# Changing the side chains of a minibinder against a rosid DUF569 domain-containing protein

Target, a DUF569 domain-containing protein from rosids: MEFFNKAKAVRLRSHLGKYLLPDEDQETVRQSRNGSSQGARWKVEFVQGDNHLIRLKSIYNKYLTASGEPFLLGMTGNKVLQTIPLSRNDGFTEWEPINDRFRVKFRARNGQLLRANGGPPPWRNSVTHDIPHRTATQDWVLWGVDLIEILEPDLSNFSHDSERSQHSDKGSASLITHNFKHAFGREARFL

Starting binder, 64 residues: SSDFLKGLSRSQQEEVLNVVLSVFDGKMTPSKAIKVLRKLLRDEGDDISDEAKRRIRQLIREFQ

Here is the predicted structure of the unmutated complex.
């Protein structure tokens, strides 16, 4: 018999109504209108000791990363990728959700914001991180957040020897919900 | 980058950057940007390094 935990995932909607997706190349990310794709579900992991920071994990088990790779020679920011965390920390996988009315900005540890680029190629459907300093693109860092509750097997519960294990699971779910309200505010929709 | 900016005068660097940012801001079409960058190469190419020319041609391809 398996035990199940509630886990939190999000869909991230750009100012264009497109969803953040991991590309099938398992390296890049993009925007897509296909919000029903399983790829649109990013698992939320809270950073140990810093409950205002999250990591976002793709269906390929890679983390949304503010990389150091320049976009268009660095003229319009740096690429956001999906990566496996590196011991050298060449990119930033920790994001601070910042509420802005009914939307959320995601600030990486370098202080730059997750940006959904609009306009023509090469920007169309691309995702970068940058400092928002231009009026024409200021809304491109604003994301709608759909909160998705998912069920995952909890293999740690097979050793059901402790009543604290039951309380810890309830405490963990409450802490996760509390951290979500802190991180995403009351306006995030539960699905 | 600094490598891209080498081989251009200050006014040429400003023109290229303004073209890229104008397209990004929605103030210029990609088609017009291509024409401006091609005109720069045609009219001022003798004063532009080969490396800078290659990078400008890459920008033109990116807008296509």
């Amino acid at each position: 018999m398996e035990f199940f935990n509630k886990a939190k995932a999000v869909r991230l909607r750009s100012h264009l109504g497109k969803y953040l997706l991991p590309d099938e190349d398992q390296e890049t990310v993009r925007q897509s209108r296909n919000g029903s794709s399983q790829g649109a579900r990013w698992k939320v992991e809270f950073v140990q000791g810093d409950n205002h920071l999250i990591r976002l994990k793709s269906i390929y088990n890679k983390y949304l990363t503010a990389s150091g790779e320049p976009f268009l020679l660095g003229m319009t920011g740096n690429k956001v990728l999906q990566t496996i965390p590196l011991s050298r920390n060449d990119g930033f996988t920790e994001w601070e959700p910042i509420n802005d009315r009914f939307r959320v900005k995601f600030r990486a540890r370098n202080g730059q914001l997750l940006r959904a680029n609009g306009g023509p190629p090469p920007w169309r459907n691309s995702v970068t991180h940058d400092i928002p300093h231009r009026t024409a693109t200021q809304d491109w860092v604003l994301w709608g957040v759909d909160l998705i509750e998912i069920l995952e097997p909890d293999l740690s519960n097979f050793s059901h020897d402790s009543e604290r294990s039951q309380h810890s699971d309830k405490g963990s779910a409450s802490l996760i919900t509390h951290n979500f309200k802190h991180a995403f505010g009351r306006e995030a929709r539960f699905l | 980058s600094s490598d891209f900016l080498k081989g251009l005068s200050r006014s040429q660097q400003e023109e290229v950057l303004n073209v890229v940012l104008s397209v990004f801001d929605g103030k210029m079409t990609p088609s017009k940007a291509i024409k401006v960058l091609r005109k720069l190469l045609r009219d001022e190419g003798d004063d532009i390094s080969d490396e800078a020319k290659r990078r400008i041609r890459q920008l033109i391809r990116e807008f296509q």

The site lay mostly in target loops, spanning Leu72 to Thr76, Arg115 to Trp123, and His133 to Trp140. From the binder's first helix, Leu17 and Val20 met target Met75, Val20 and Val23 met Trp123, Phe24 sat among residues from all three segments, and Asp25 formed a salt bridge with Arg134. The binder's third helix lay against target Leu72, Pro122 and Trp123, and its N-terminal loop against Leu73 and Met75. All structures and binding outcomes here were computed, not measured.

1. F24P came out far behind the starting design in the prediction. Binder Phe24 had rested against target Thr76, Arg115, Trp123, Arg134, Thr137 and Trp140, whereas the mutant could not be placed reliably. Proline has little reach and lacks the amide hydrogen that a helix uses for hydrogen bonding, so it probably both vacated this pocket and distorted the first helix.

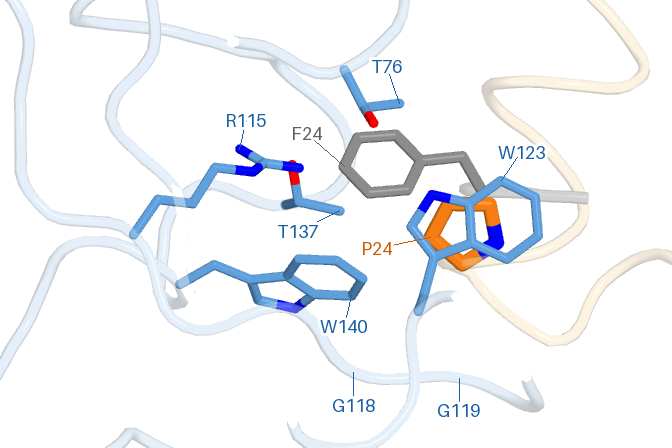
F24P, with the old side chain gray, the new one orange, and target residues including Arg115, Trp123 and Trp140 blue. These views use one predicted model apiece and draw its polar contacts as dashes; the text counts only contacts that most of the models share.

2. L59K was predicted to diminish binding severely, leaving the starting design as the running best. Leu59, on the binder's third helix, had touched target Leu72, and with lysine no dependable complex emerged. A likely reason is the cost of taking a charged group out of water into a nonpolar contact.

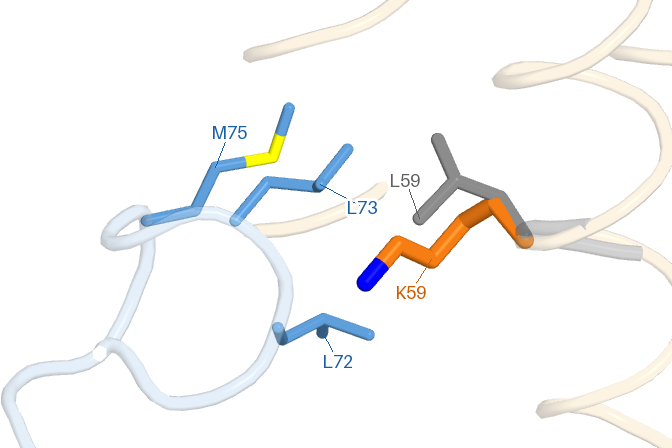
L59K laid onto the earlier design's pose, beside target Leu72, Leu73 and Met75.

3. S2P came out ahead in the prediction and became the running best. Ser2, in the binder's N-terminal loop, had made no lasting contact, and proline only grazed target Leu73. So light a touch explains little, although proline restricts backbone rotation and may have steadied the loop.

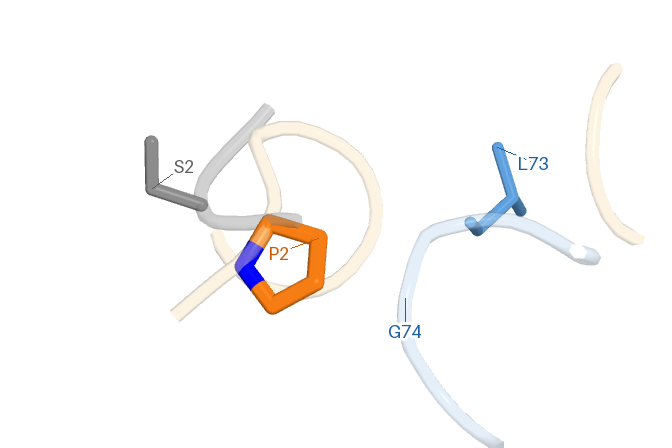
S2P near target Leu73 and Gly74, with the old binder laid onto the new pose.

4. With F63L, predicted binding stayed about level, and the change was not kept. On the binder's third helix, Phe63 had met target Pro122 and Trp123, while leucine met only Trp123. A smaller hydrophobic side chain apparently sufficed.

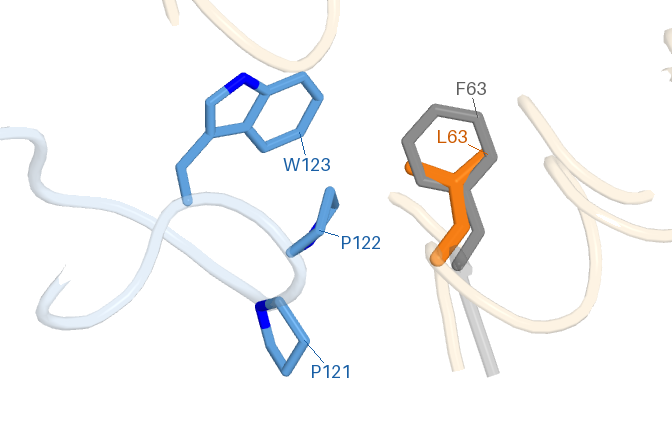
F63L beside target Pro121, Pro122 and Trp123.

5. F24A fell far behind the running best in the prediction and was dropped. The binder ring's contacts with target Trp123, Trp140 and their neighbors gave way to an uncertain placement. Because alanine suits helices well, this suggested that losing the side chain's reach into the pocket was damaging even without a backbone distortion.

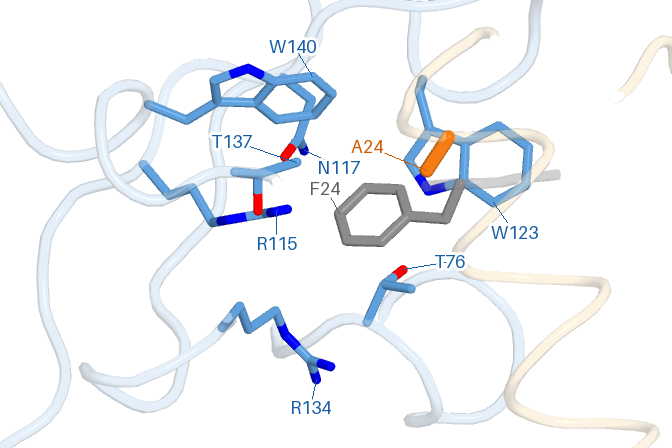
F24A among target residues including Thr76, Arg115, Trp123 and Trp140.

6. For F4L+F24V+D25Y, the prediction was sharply diminished binding, and none of the changes was retained. Binder Phe4 had covered target Leu73 and Met75, Phe24 had occupied the pocket, and Asp25 had paired with target Arg134. The mutant had no convincing bound arrangement. Valine may have been too short, and tyrosine cannot make the salt bridge, but the effects could not be separated.

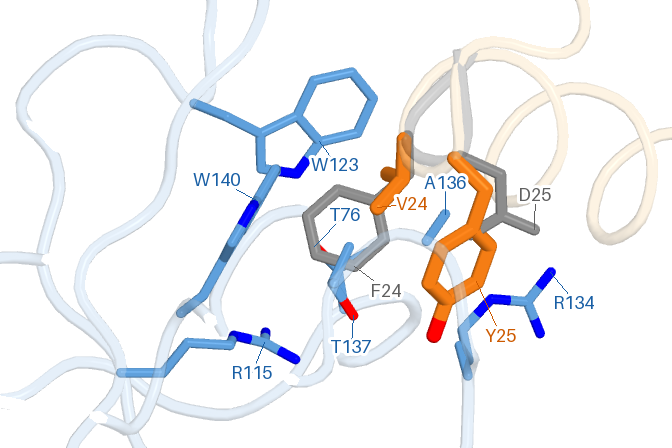
F24V and D25Y laid onto the earlier design's pose, with target residues including Trp123, Arg134 and Trp140.

7. L21Y+V23W+E62I finished far behind in the prediction and was discarded. Binder Leu21 had leaned on target Arg134, Val23 on Trp123, and Glu62 on Leu72 and Pro122. The mutant's position was too uncertain to assign new contacts. Two bulky aromatics may have crowded the face of the first helix, though no single change could be blamed.

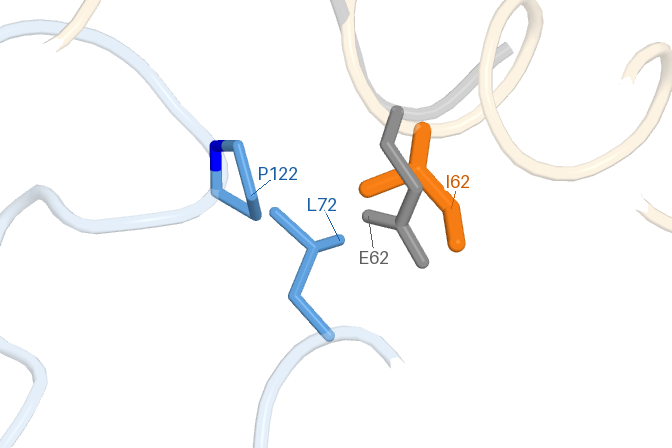
E62I laid onto the earlier design's pose, beside target Leu72 and Pro122.

8. F4A+S22D+F24Q was predicted to boost binding, and all three changes joined S2P in the running best. Binder Gln24 still lay against target Trp123 and Trp140, and added hydrogen bonds to Asn117 and the backbone of Gly118. Asp22, replacing a first-helix serine with no steady partner, formed a salt bridge with target Arg134. Ala4 kept target Leu73 but lost Met75, which binder Leu5 and Val16 now touched. Elsewhere, binder Leu21 gained target His133, while Asp25, Pro30 and Arg55 lost their packing against target Ala136, Pro120 and Leu73, respectively. Glutamine plausibly had the reach that proline, alanine and valine lacked, plus an amide suited to the pocket's polar groups. The gain, however, belonged to the three changes together.

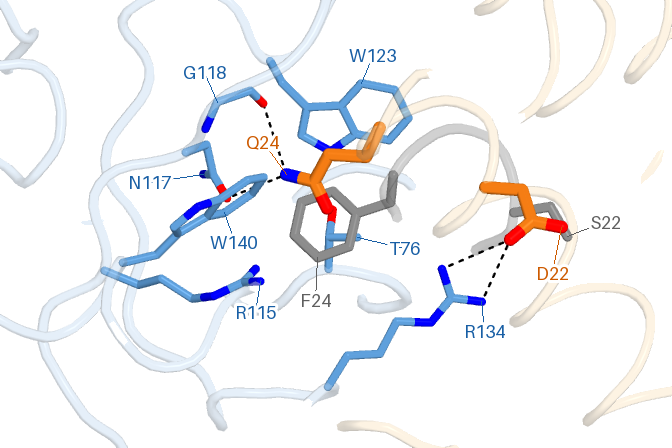
F24Q and S22D with target residues including Asn117, Gly118, Trp123, Arg134 and Trp140.

9. D25E+K27G+Q58A made little difference to the prediction and was not adopted. Binder Glu25 preserved the salt bridge to target Arg134 and also lay against that residue and Thr137. Gly27 removed a positive loop charge near the same arginine, while Ala58, on the third helix, gave up most of glutamine's contact with target Leu73. The effects may have been small or may have canceled.

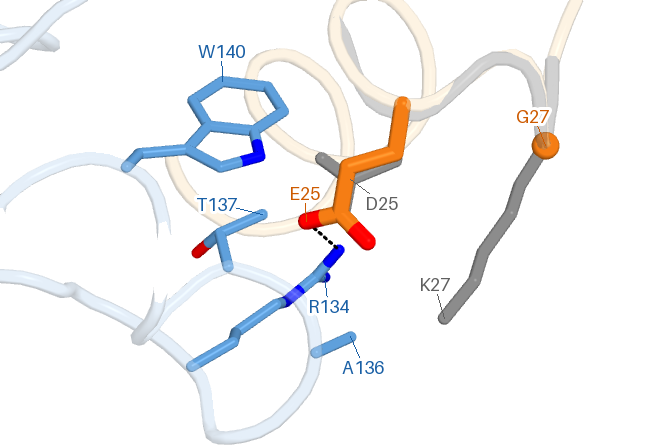
D25E and K27G with target Arg134, Ala136, Thr137 and Trp140.

10. R55N moved ahead in the prediction and was carried forward. At this position on the binder's third helix, both arginine and asparagine only brushed target Leu73, so the local contacts did not explain the gain. Binder Pro2 now settled against target Gly74 and Met75 while Val16 left Met75, suggesting an indirect effect.

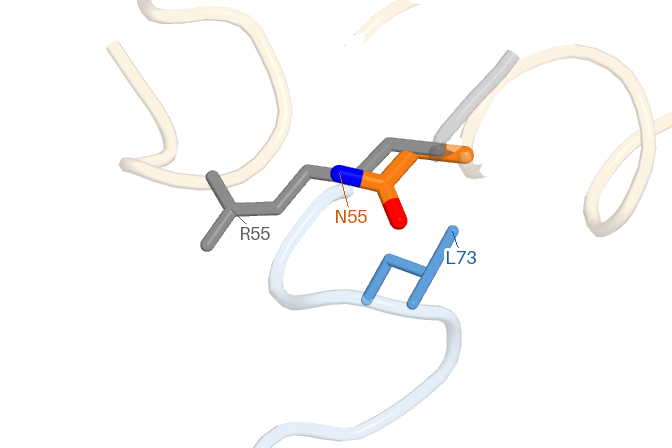
R55N beside target Leu73.

11. E62A roughly tied with the new running best in the prediction and was set aside. Binder Glu62 had rested on target Leu72, whereas alanine only skimmed Leu72, Pro121 and Pro122. Neighboring binder Phe63 gained contact with Pro122. The glutamate appeared dispensable.

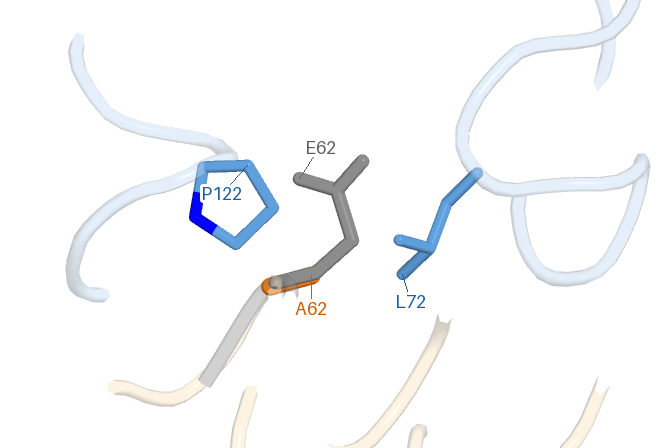
E62A beside target Leu72 and Pro122.

12. V36A+E51K+E62A also came out about even in the prediction, so the running best stood. Binder positions 36 and 51, on the second and third helices, had no steady target contact before or after, and Ala62 again made only glancing contacts. Binder Gln24 lost its hydrogen bond to target Gly118, suggesting that this bond was not essential on its own.

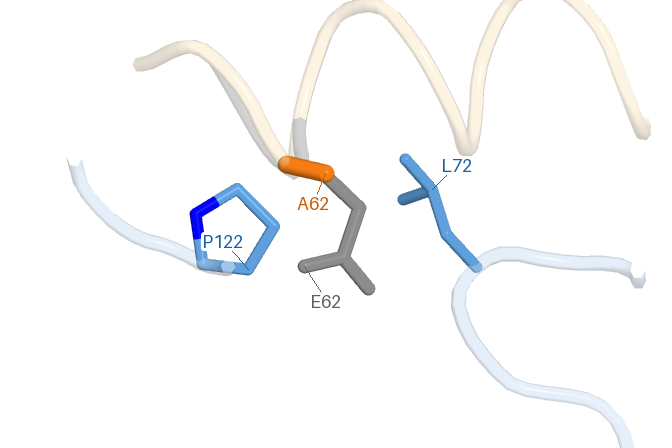
The E62A change of the triple mutant, with target Leu72 and Pro122.

13. E51K alone left predicted binding essentially unchanged and was not kept. Neither glutamate nor lysine engaged the target, which probably explains why the binder tolerated a charge reversal here.

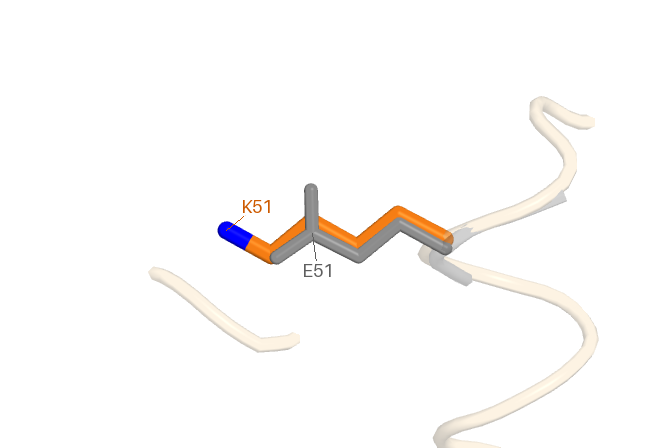
E51K, with no target residue close enough to be drawn.

14. S31K was likewise neutral in the prediction and was passed over. On the binder's second helix, the longer, charged lysine found no stable partner on the target, just as serine had found none.

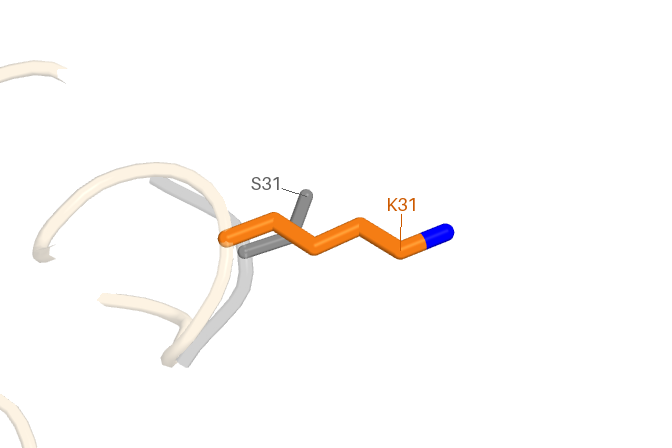
S31K, with no target residue near enough to appear.

15. L5E was predicted to diminish binding and was rejected. Leu5, in the binder's N-terminal loop, had lain against target Met75, but glutamate held no contact. Binder Pro2 also lost Met75, and new contacts from Val16 to target Met75 and Phe63 to Pro122 evidently did not compensate. A carboxylate was probably a poor match for the nonpolar methionine.

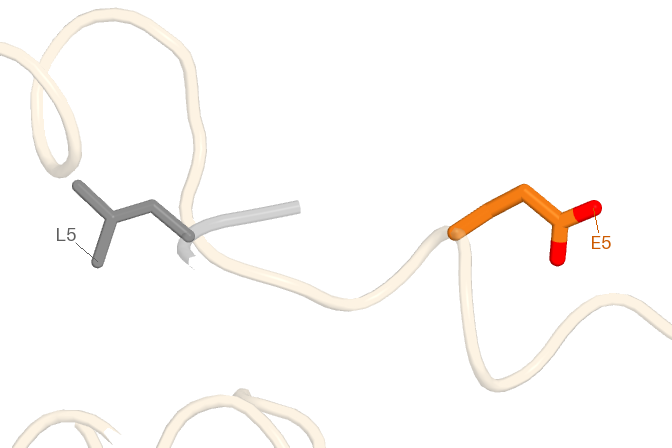
L5E, with the old binder laid onto the new pose and no target residue close enough to be drawn.

16. S9T came out neither ahead nor behind in the prediction, and the running best was retained. This conservative change added a methyl group in a binder loop, where neither residue made steady contact with the target.

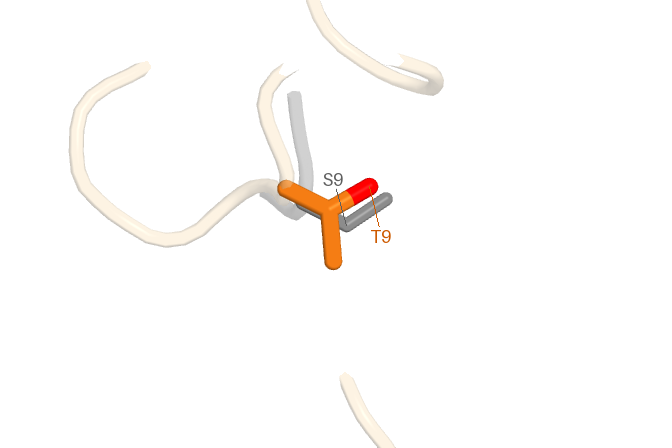
S9T, with no target residue within drawing range.

The best design overall was mutant 10, carrying S2P+F4A+S22D+F24Q+R55N. It came out far ahead of the start in the prediction, and its interface was modeled with confidence.

Final binder: SPDALKGLSRSQQEEVLNVVLDVQDGKMTPSKAIKVLRKLLRDEGDDISDEAKRNIRQLIREFQ

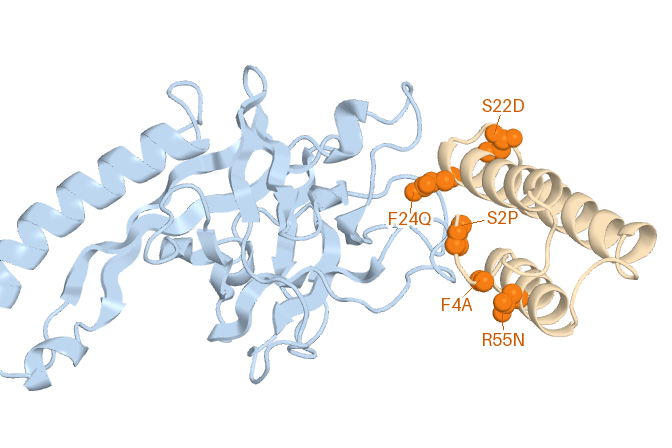
The whole final complex, with the target pale blue, the binder pale orange, and side chains that differ from the start as orange spheres.

The predictions favor a binder that covers the target's nonpolar loop residues with nonpolar side chains. In the final design, binder Pro2, Leu5, Leu17, Val20 and Leu59 surrounded target Met75, with Leu59 also reaching Leu72 and Leu73, while Val20, Val23 and Phe63 covered target Trp123. Leucine served about as well at binder position 63. Position 24 appears to need enough length to reach target Trp123 and Trp140, and the favored combination used glutamine, which also hydrogen-bonded to Asn117 and Gly118. Target Arg134 was met by acidic Asp22 and Asp25, a hydrogen bond from Asn18, and packing and a backbone hydrogen bond from Leu21.

The predictions argue against proline or a short side chain at binder position 24, and against charges such as Glu5 or Lys59 on the nonpolar patch. Bulky aromatics at 21, 23 and 25 are suspect, although they were tried only in combinations. Positions 9, 31, 51 and 62 tolerated the single changes tried and appear to leave more room for variation.